Mutating an antibody Fv against a GAF domain-containing protein

Our target is a GAF domain-containing protein from Erysipelotrichaceae: MKTILNKQICAFLEESDKIAALSNVSACIQMSYKNINWVGFYFVKDDQLILGPFQGKPACTRIPFDKGVCGKCYRDKSVQRIDNVLAFSGHIACDCDSRSELCVPIIVNGKCVGEIDIDSPITSRFGQEEENEMLQAAYDIAQAYLQHHWI

Our starting Fv, with heavy and light chains each numbered sequentially, is: VH: EVQLVQSGAEVKKPGSSVKVSCKASGGNFRFSTISWVRQAPGQGLEWMGGILLIDGSANYAQKFQGRVTITADESTSTAYMELSSLRSEDTAVYYCARNLFLRDGDDENFGSWGQGTLVTVSS VL: NFMLTQPHSVSESPGKTVTISCTRSSGSILNSWVYWYQQRPGSAPTTVIYFDDERPSGVPDRFSGSIDSSSNSASLTISGLKTEDEADYYCQSLDKSTNENVFGGGTKLTVL

In silico complex, binder last:
């Protein structure tokens, strides 16, 4: 059963323009998740992660694949749910108030094309429910990539 | 401003069905969730279910699963709640409530409420 | 679904402060936003707090919301009580596992 948030995200993904659709998706997630301070996208481009639409304070515009939680998400092509970012080896401190992070890869035809990234000022903010919900969101975004030819 | 106007009061016999309408004016109906909440005399608020208008999917409280059907007609901006197999304990005021999940809407859950529809179930 | 437990009634004198509690029975109060509704006799409910502690336009700042994670509860606080505050108050939160909205049992506030 899709959650209410997952259904709302699918509604915004009917928009054919990638930036418009994902801007609203980031806003929708921010409205649904309390106690987060950043949510947004990074896109794989020019052999790195490039900042996409987001909600929150300004963030790193370019992240190398070998750095940070987002870099590990890309390299492993798997969700990264980090209970304490201050204990994470190789963390990039884009926001000194962040304490936990959830980063989920967007996989299209077996390749990571981008990521959903969410930060919280509270340690251990993200559990299995948020991980499952964001994995479903990433899957639906991947389908929008195919449907709208965003590749 | 969004206004929700519900159909008038009804008196029903046990075993019958009732269908209450909720017409929305203003706002973007498509990006709305319409919920139905009832209140028996002297009792609290009880959520019955809701419908996400973008895809027409409805979700129901487990207590009412199998007896309630929530639908919508986008062309008339109207949502409907039908409750079947009525019993005397279904006597209540039935409210519709709306959440618009766009920036131009309310940030509150249940940001707009209808005036309520009294349904009386008596023999 | 979890339950939201409120006191059945509270009373306090005009000008004083009252706090109405809303305790979540299972899962963390932090999992979903808490909303508060005021219902005067014969009227539909209206929102007085959304997103735990925000006020809609037109709601006086003497209404405030808060969360206490240690007691797994939310609270509505009304300071400077006025006779017009006499109403029923409901908390509400979403159960994300079922997509069901859960209301508290309601609290009758009497202003003496």
């Amino acid at each position: 059963m899709k959650t209410i948030l997952n259904k709302q995200i699918c509604a915004f993904l009917e928009e054919s323009d990638k930036i418009a659709a994902l801007s609203n998706v980031s806003a929708c997630i921010q409205m649904s998740y309390k106690n987060i301070n950043w949510v947004g996208f990074y896109f794989v481009k020019d052999d790195q992660l490039i900042l996409g639409p987001f909600q929150g304070k300004p963030a790193c515009t370019r992240i190398p694949f070998d750095k940070g939680v987002c870099g590990k998400c890309y390299r492993d092509k798997s969700v990264q749910r980090i209970d304490n970012v201050l204990a994470f080896s190789g963390h990039i401190a884009c926001d000194c108030d962040s304490r936990s992070e959830l980063c989920v890869p967007i996989i299209v035809n077996g390749k990571c094309v981008g990521e959903i990234d969410i930060d919280s000022p509270i340690t251990s903010r993200f559990g299995q429910e948020e991980e499952n919900e964001m994995l479903q969101a990433a899957y639906d975004i991947a389908q929008a990539y195919l449907q709208h030819h965003w590749i | 401003e969004v206004q929700l106007v519900q159909s008038g009061a009804e008196v029903k016999k046990p075993g019958s069905s009732v269908k209450v309408s909720c017409k929305a004016s203003g706002g973007n109906f498509r990006f709305s969730t319409i919920s139905w909440v009832r209140q028996a005399p002297g009792q609290g608020l009880e959520w019955m279910g809701g419908i996400l208008l973008i895809d027409g999917s409805a979700n129901y409280a487990q207590k009412f699963q199998g007896r309630v059907t929530i639908t919508a007609d986008e062309s008339t901006s109207t949502a409907y709640m039908e409750l079947s197999s009525l019993r005397s304990e279904d006597t209540a005021v039935y409210y519709c409530a709306r959440n618009l999940f766009l920036r131009d809407g309310d940030d509150e859950n249940f940001g707009s409420w209808g005036q309520g529809t009294l349904v009386t179930v008596s023999s | 679904n979890f339950m939201l437990t409120q006191p059945h009634s509270v009373s306090e004198s005009p000008g004083k402060t009252v706090t109405i509690s809303c305790t979540r029975s299972s899962g963390s109060i932090l999992n979903s936003w808490v909303y508060w509704y005021q219902q005067r006799p014969g009227s539909a409910p209206t929102t007085v707090i959304y997103f735990d502690d925000e006020r809609p336009s037109g709601v006086p700042d003497r209404f405030s919301g808060s969360i206490d994670s240690s007691s797994n509860s939310a609270s509505l606080t009304i300071s400077g009580l006025k006779t017009e505050d006499e109403a029923d108050y409901y908390c509400q939160s979403l159960d994300k596992s079922t997509n069901e909205n859960v209301f508290g049992g309601g609290t009758k506030l009497t202003v003496l």

All the structures and binding effects here are computed, and would need experiments to confirm them.

We begin with heavy Phe101Tyr, in CDR-H3. This variant's predicted affinity stays about level with the start, which remains our baseline. Phenylalanine rests against target Gln8 and Phe12, while tyrosine keeps only the Gln8 contact. The added hydroxyl seems to buy nothing.

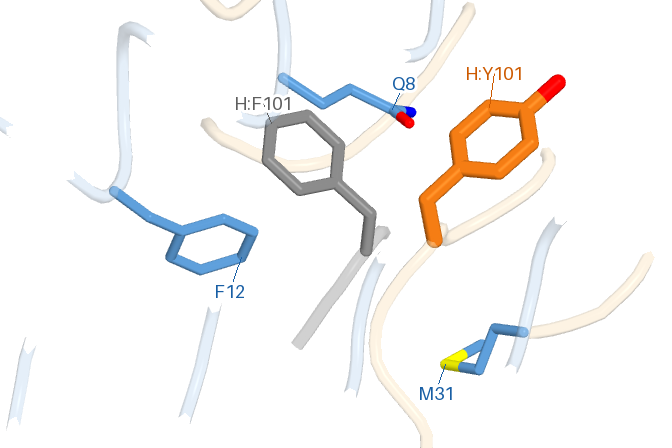
Heavy Phe101Tyr, with the old side chain in gray, the new one in orange, and target Gln8, Phe12 and Met31 in blue. Dashes in these pictures mark polar contacts in a single prediction; the text goes by what most predictions agree on, which may be fewer bonds.

Next comes heavy Leu52Trp, in CDR-H2. The prediction marks it as affinity-reducing. Leucine lies against target Lys7, whereas tryptophan meets target Ile4 instead. The bulky indole probably cannot settle where leucine does, so we keep leucine.

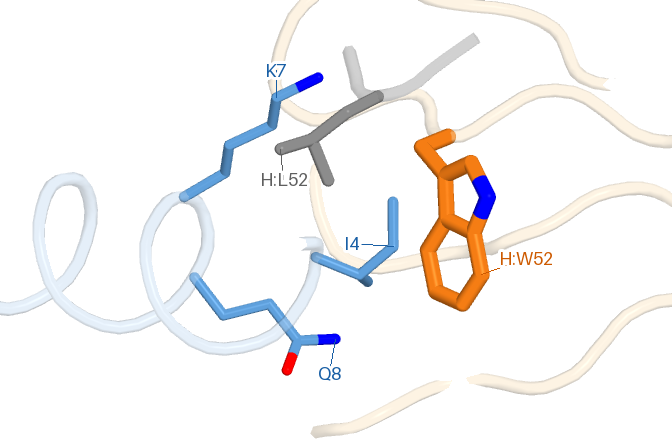
Heavy Leu52Trp beside target Ile4, Lys7 and Gln8.

Now we pair heavy Arg30His, in CDR-H1, with light Trp33Ala, in CDR-L1. For this pair, computed binding is far lower. In the baseline, the arginine forms a salt bridge with target Glu14, and the tryptophan hydrogen-bonds to the backbone of target Met31 while leaning on target Lys34. The variant cannot be placed reliably on the target. Histidine is shorter and mostly neutral, and alanine has no ring, so either mutation could be responsible.

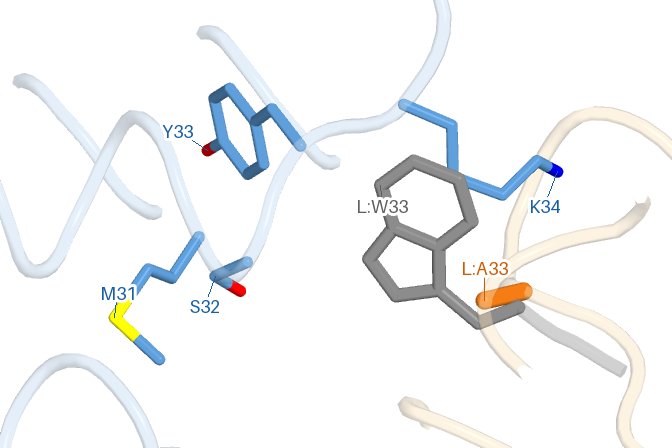
Light Trp33Ala with target Met31, Ser32, Tyr33 and Lys34.

Back in CDR-H2, we try heavy Leu52Asn. Following this mutation, the Fv is expected to bind far more weakly. Leucine's contact with target Lys7 gives way to a model with no dependable binding arrangement. Taken with the tryptophan result, this suggests that the site needs a medium-sized hydrophobic group against the lysine's hydrocarbon stem.

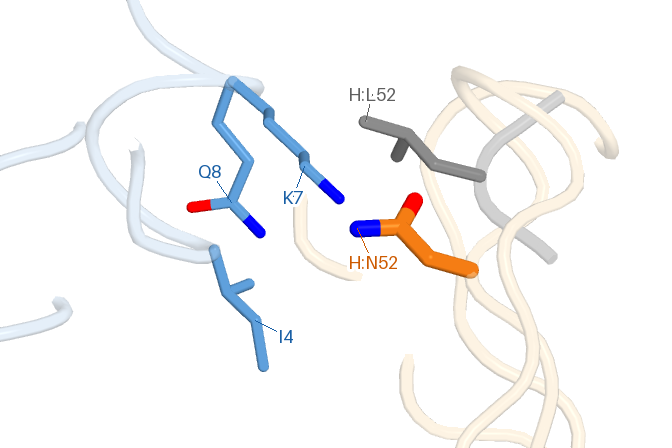
Heavy Leu52Asn near target Ile4, Lys7 and Gln8.

In CDR-L2, we combine light Phe51Tyr and light Asp52Gln. Modelled binding is much worse than the baseline's. Beforehand, the phenylalanine just grazes target Met31 and the aspartate makes a salt bridge with target Lys34. Afterwards, the complex is too uncertain to read. Losing the charge is a plausible cause, but we cannot separate it from adding the hydroxyl.

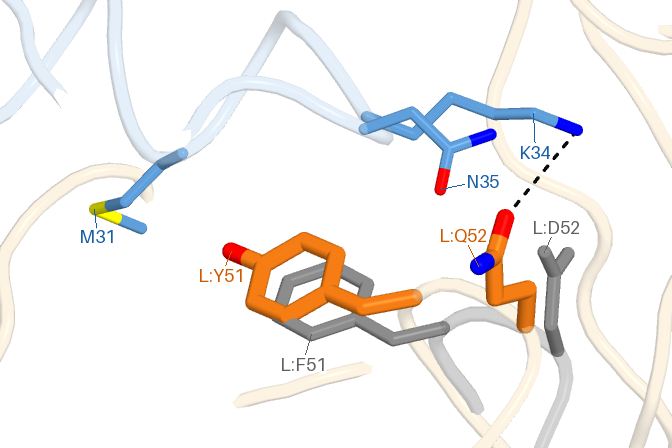
Light Phe51Tyr and Asp52Gln with target Met31, Lys34 and Asn35.

Take heavy Ile54Val, in CDR-H2, together with light Asn31Ile, in CDR-L1. This variant's predicted affinity rises above the baseline. Valine sits against target Ala11, just as isoleucine does. Light Asn31 has no lasting contact, while its replacement brushes target Lys34 and Arg125, and neighboring light Leu30 gains a backbone hydrogen bond to target Asn35. The light loop may be better seated, though neither mutation can claim the credit alone. We carry both forward.

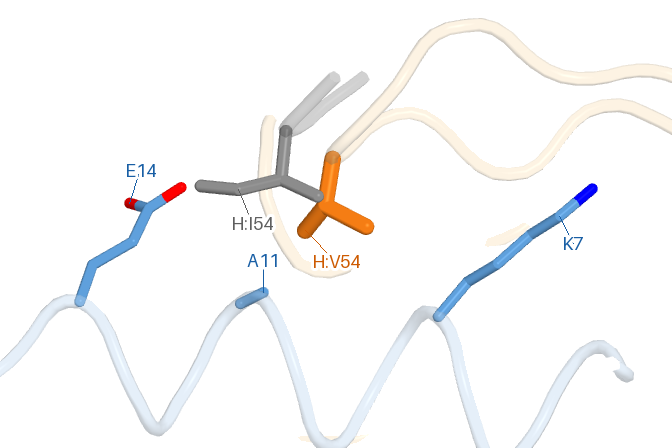
Heavy Ile54Val alongside target Lys7, Ala11 and Glu14.

On that baseline, we make light Asn99Glu, in CDR-L3. It is computed to be affinity-enhancing. The asparagine has no consistent partner here, but glutamate lies against target Thr3 and Ile4 and hydrogen-bonds to the Ile4 backbone. Its extra length probably brings an acceptor within reach of that backbone. Glutamate joins the baseline.

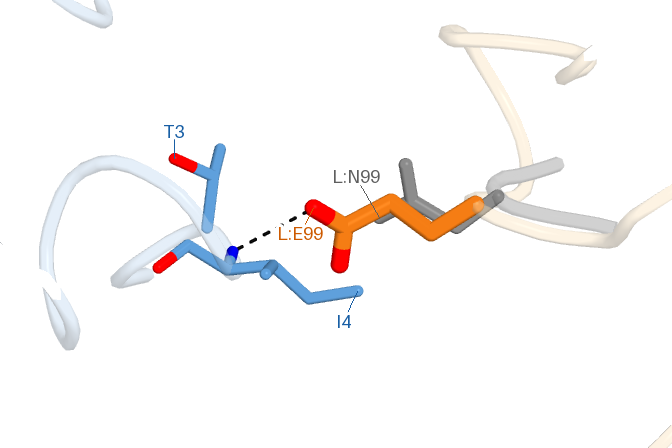
Light Asn99Glu with target Thr3 and Ile4.

For light Leu30Glu, in CDR-L1, predicted binding is roughly steady. Leucine bonds to target Asn35 through its backbone. Glutamate also hydrogen-bonds to Asn35 and adds a salt bridge with target Lys34, but light Asp52 loses its packing against that lysine. The two acids may be competing for one partner, so that gain and loss cancel. Leucine stays.

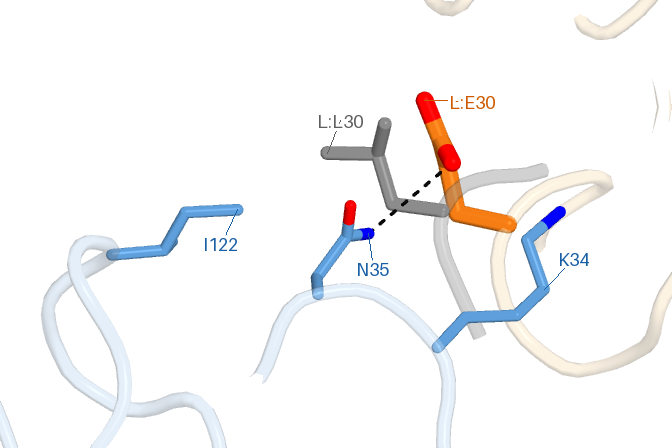
Light Leu30Glu beside target Lys34, Asn35 and Ile122.

Following light Leu30Gln, at the same position, the Fv is expected to bind about as strongly as before. The backbone hydrogen bond to target Asn35 persists. A main-chain bond asks little of the side chain, which may explain why all three residues fare alike. The baseline is unchanged.

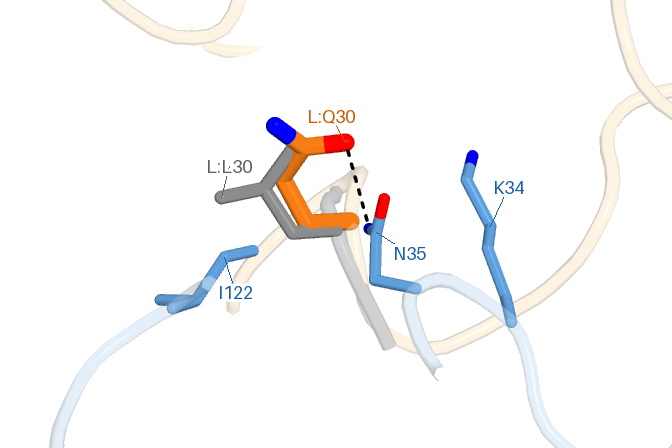
Light Leu30Gln beside target Lys34, Asn35 and Ile122.

Now consider heavy Val54Lys with light Glu99Thr. Modelled binding is worse than the baseline's. Lysine trades valine's contact with target Ala11 for packing and a salt bridge with target Glu14. Threonine keeps target Thr3 but loses both the packing and the backbone bond at target Ile4. Elsewhere, heavy Phe31 and Phe101 pick up target Ala11, and heavy Asn59 hydrogen-bonds to target Lys7. These gains apparently fail to repay the losses, and we take neither mutation.

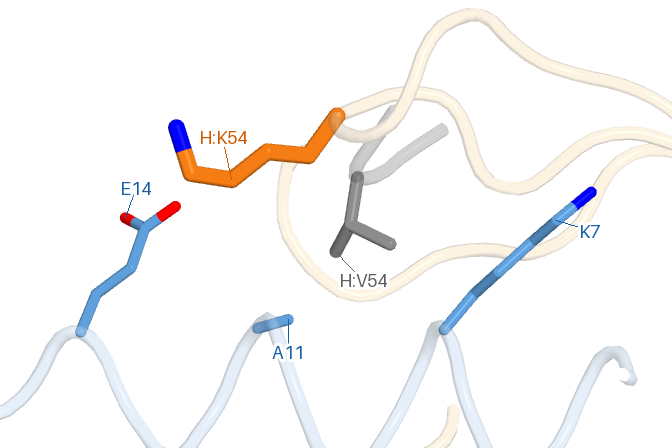
Heavy Val54Lys with target Lys7, Ala11 and Glu14.

We turn to light Ser32Arg, in CDR-L1, with light Asp52Asn. This variant's predicted affinity sinks far below the baseline. Serine's backbone hydrogen bond to target Lys34 disappears, and arginine forms salt bridges with target Glu129 and Glu130 while approaching the positive target Arg125. Asparagine still touches Lys34 but loses aspartate's salt bridge, and heavy Asp55 comes away from target Lys7. A looser hold on Lys34 and charge repulsion could both contribute, and we leave the pair behind.

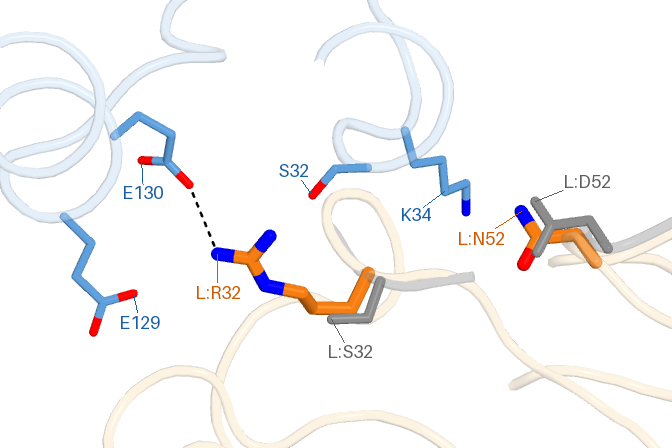
Light Ser32Arg and Asp52Asn among target Ser32, Lys34, Glu129 and Glu130.

Heavy Phe31Tyr, in CDR-H1, is computed to be essentially affinity-neutral. Either ring rests against target Phe12, so the aromatic surface probably does the work and the hydroxyl is simply tolerated. We retain phenylalanine.

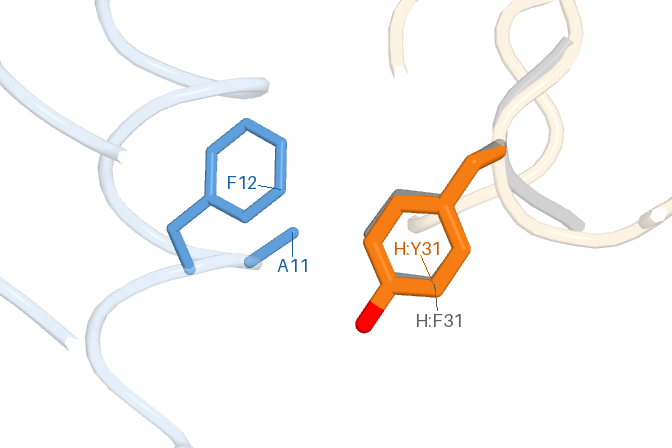
Heavy Phe31Tyr next to target Ala11 and Phe12.

For light Ser32Asn, predicted binding is higher. Both residues make the same backbone hydrogen bond to target Lys34. The only new feature is that light Glu99 lies near target Glu133, an unfavorable pairing of charges, so the contacts do not explain the gain. Asparagine enters the baseline.

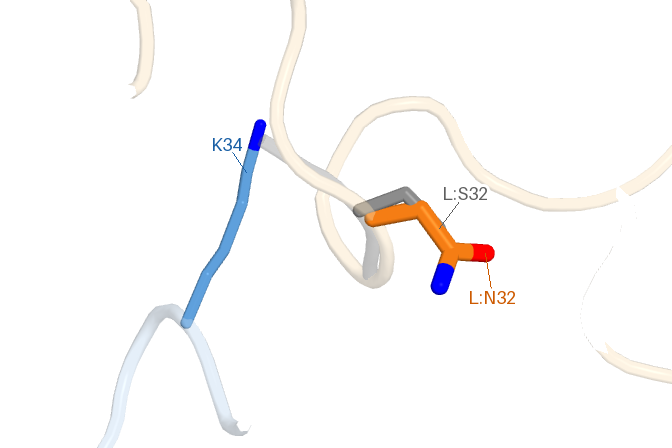
Light Ser32Asn with target Lys34.

Heavy Val54Ile and light Glu99Asn together restore two starting residues. Following these mutations, the Fv is expected to bind far more weakly. Isoleucine keeps valine's contact with target Ala11. Asparagine escapes the like charge of target Glu133, but gives up glutamate's packing and backbone bond, and only skims target Met1 and Ile4. The earlier single mutation at light position 99 points to that loss as a likely cause, though isoleucine may contribute. The baseline stands.

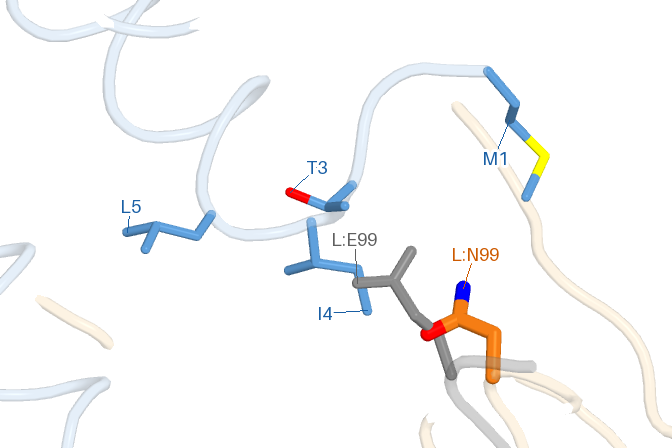
Light Glu99Asn near target Met1, Thr3, Ile4 and Leu5.

The best design therefore carries heavy Ile54Val with light Asn31Ile, Ser32Asn and Asn99Glu. It is predicted to bind far better than the start, and its interface is modelled with confidence. Its sequence is: VH: EVQLVQSGAEVKKPGSSVKVSCKASGGNFRFSTISWVRQAPGQGLEWMGGILLVDGSANYAQKFQGRVTITADESTSTAYMELSSLRSEDTAVYYCARNLFLRDGDDENFGSWGQGTLVTVSS VL: NFMLTQPHSVSESPGKTVTISCTRSSGSILINWVYWYQQRPGSAPTTVIYFDDERPSGVPDRFSGSIDSSSNSASLTISGLKTEDEADYYCQSLDKSTEENVFGGGTKLTVL

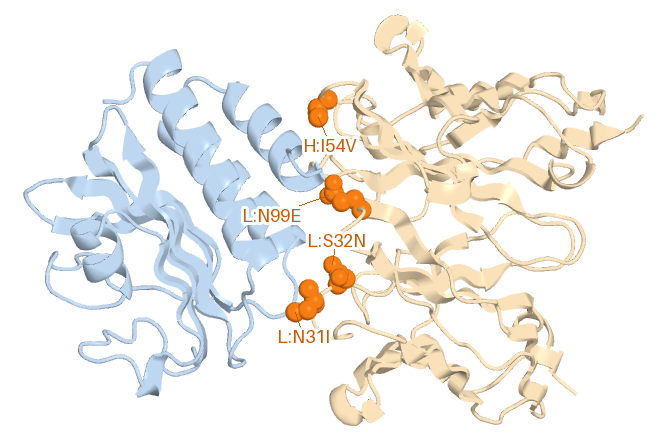
The whole final complex, with the target in pale blue, the Fv in pale orange, and side chains that differ from the start as orange spheres.

So what does this target want? On the heavy chain, the predictions favor hydrophobic groups fitted to the target helix that bears Lys7, Ala11 and Phe12. That means leucine at 52, a compact residue such as valine at 54, and aromatic rings at 31 and 101, where tyrosine offers no advantage. Heavy Arg30 adds a salt bridge to target Glu14.

On the light chain, they favor surrounding target Lys34 with the ring of Trp33, the charge of Asp52 and backbone hydrogen bonds from CDR-L1, although the evidence for those two side chains, as for heavy Arg30, comes from paired mutations. Single mutations support asparagine at light 32 and glutamate at light 99, where it reaches the backbone of target Ile4. Isoleucine at light 31 is supported only alongside heavy Val54, and light 30 is forgiving.

The predictions argue against a very bulky or small polar residue at heavy 52, and against combinations that remove light Trp33, neutralize light Asp52 or shorten light Glu99. They also give us no reason to trade existing contacts for new salt bridges, since none of the variants that make that trade comes out ahead.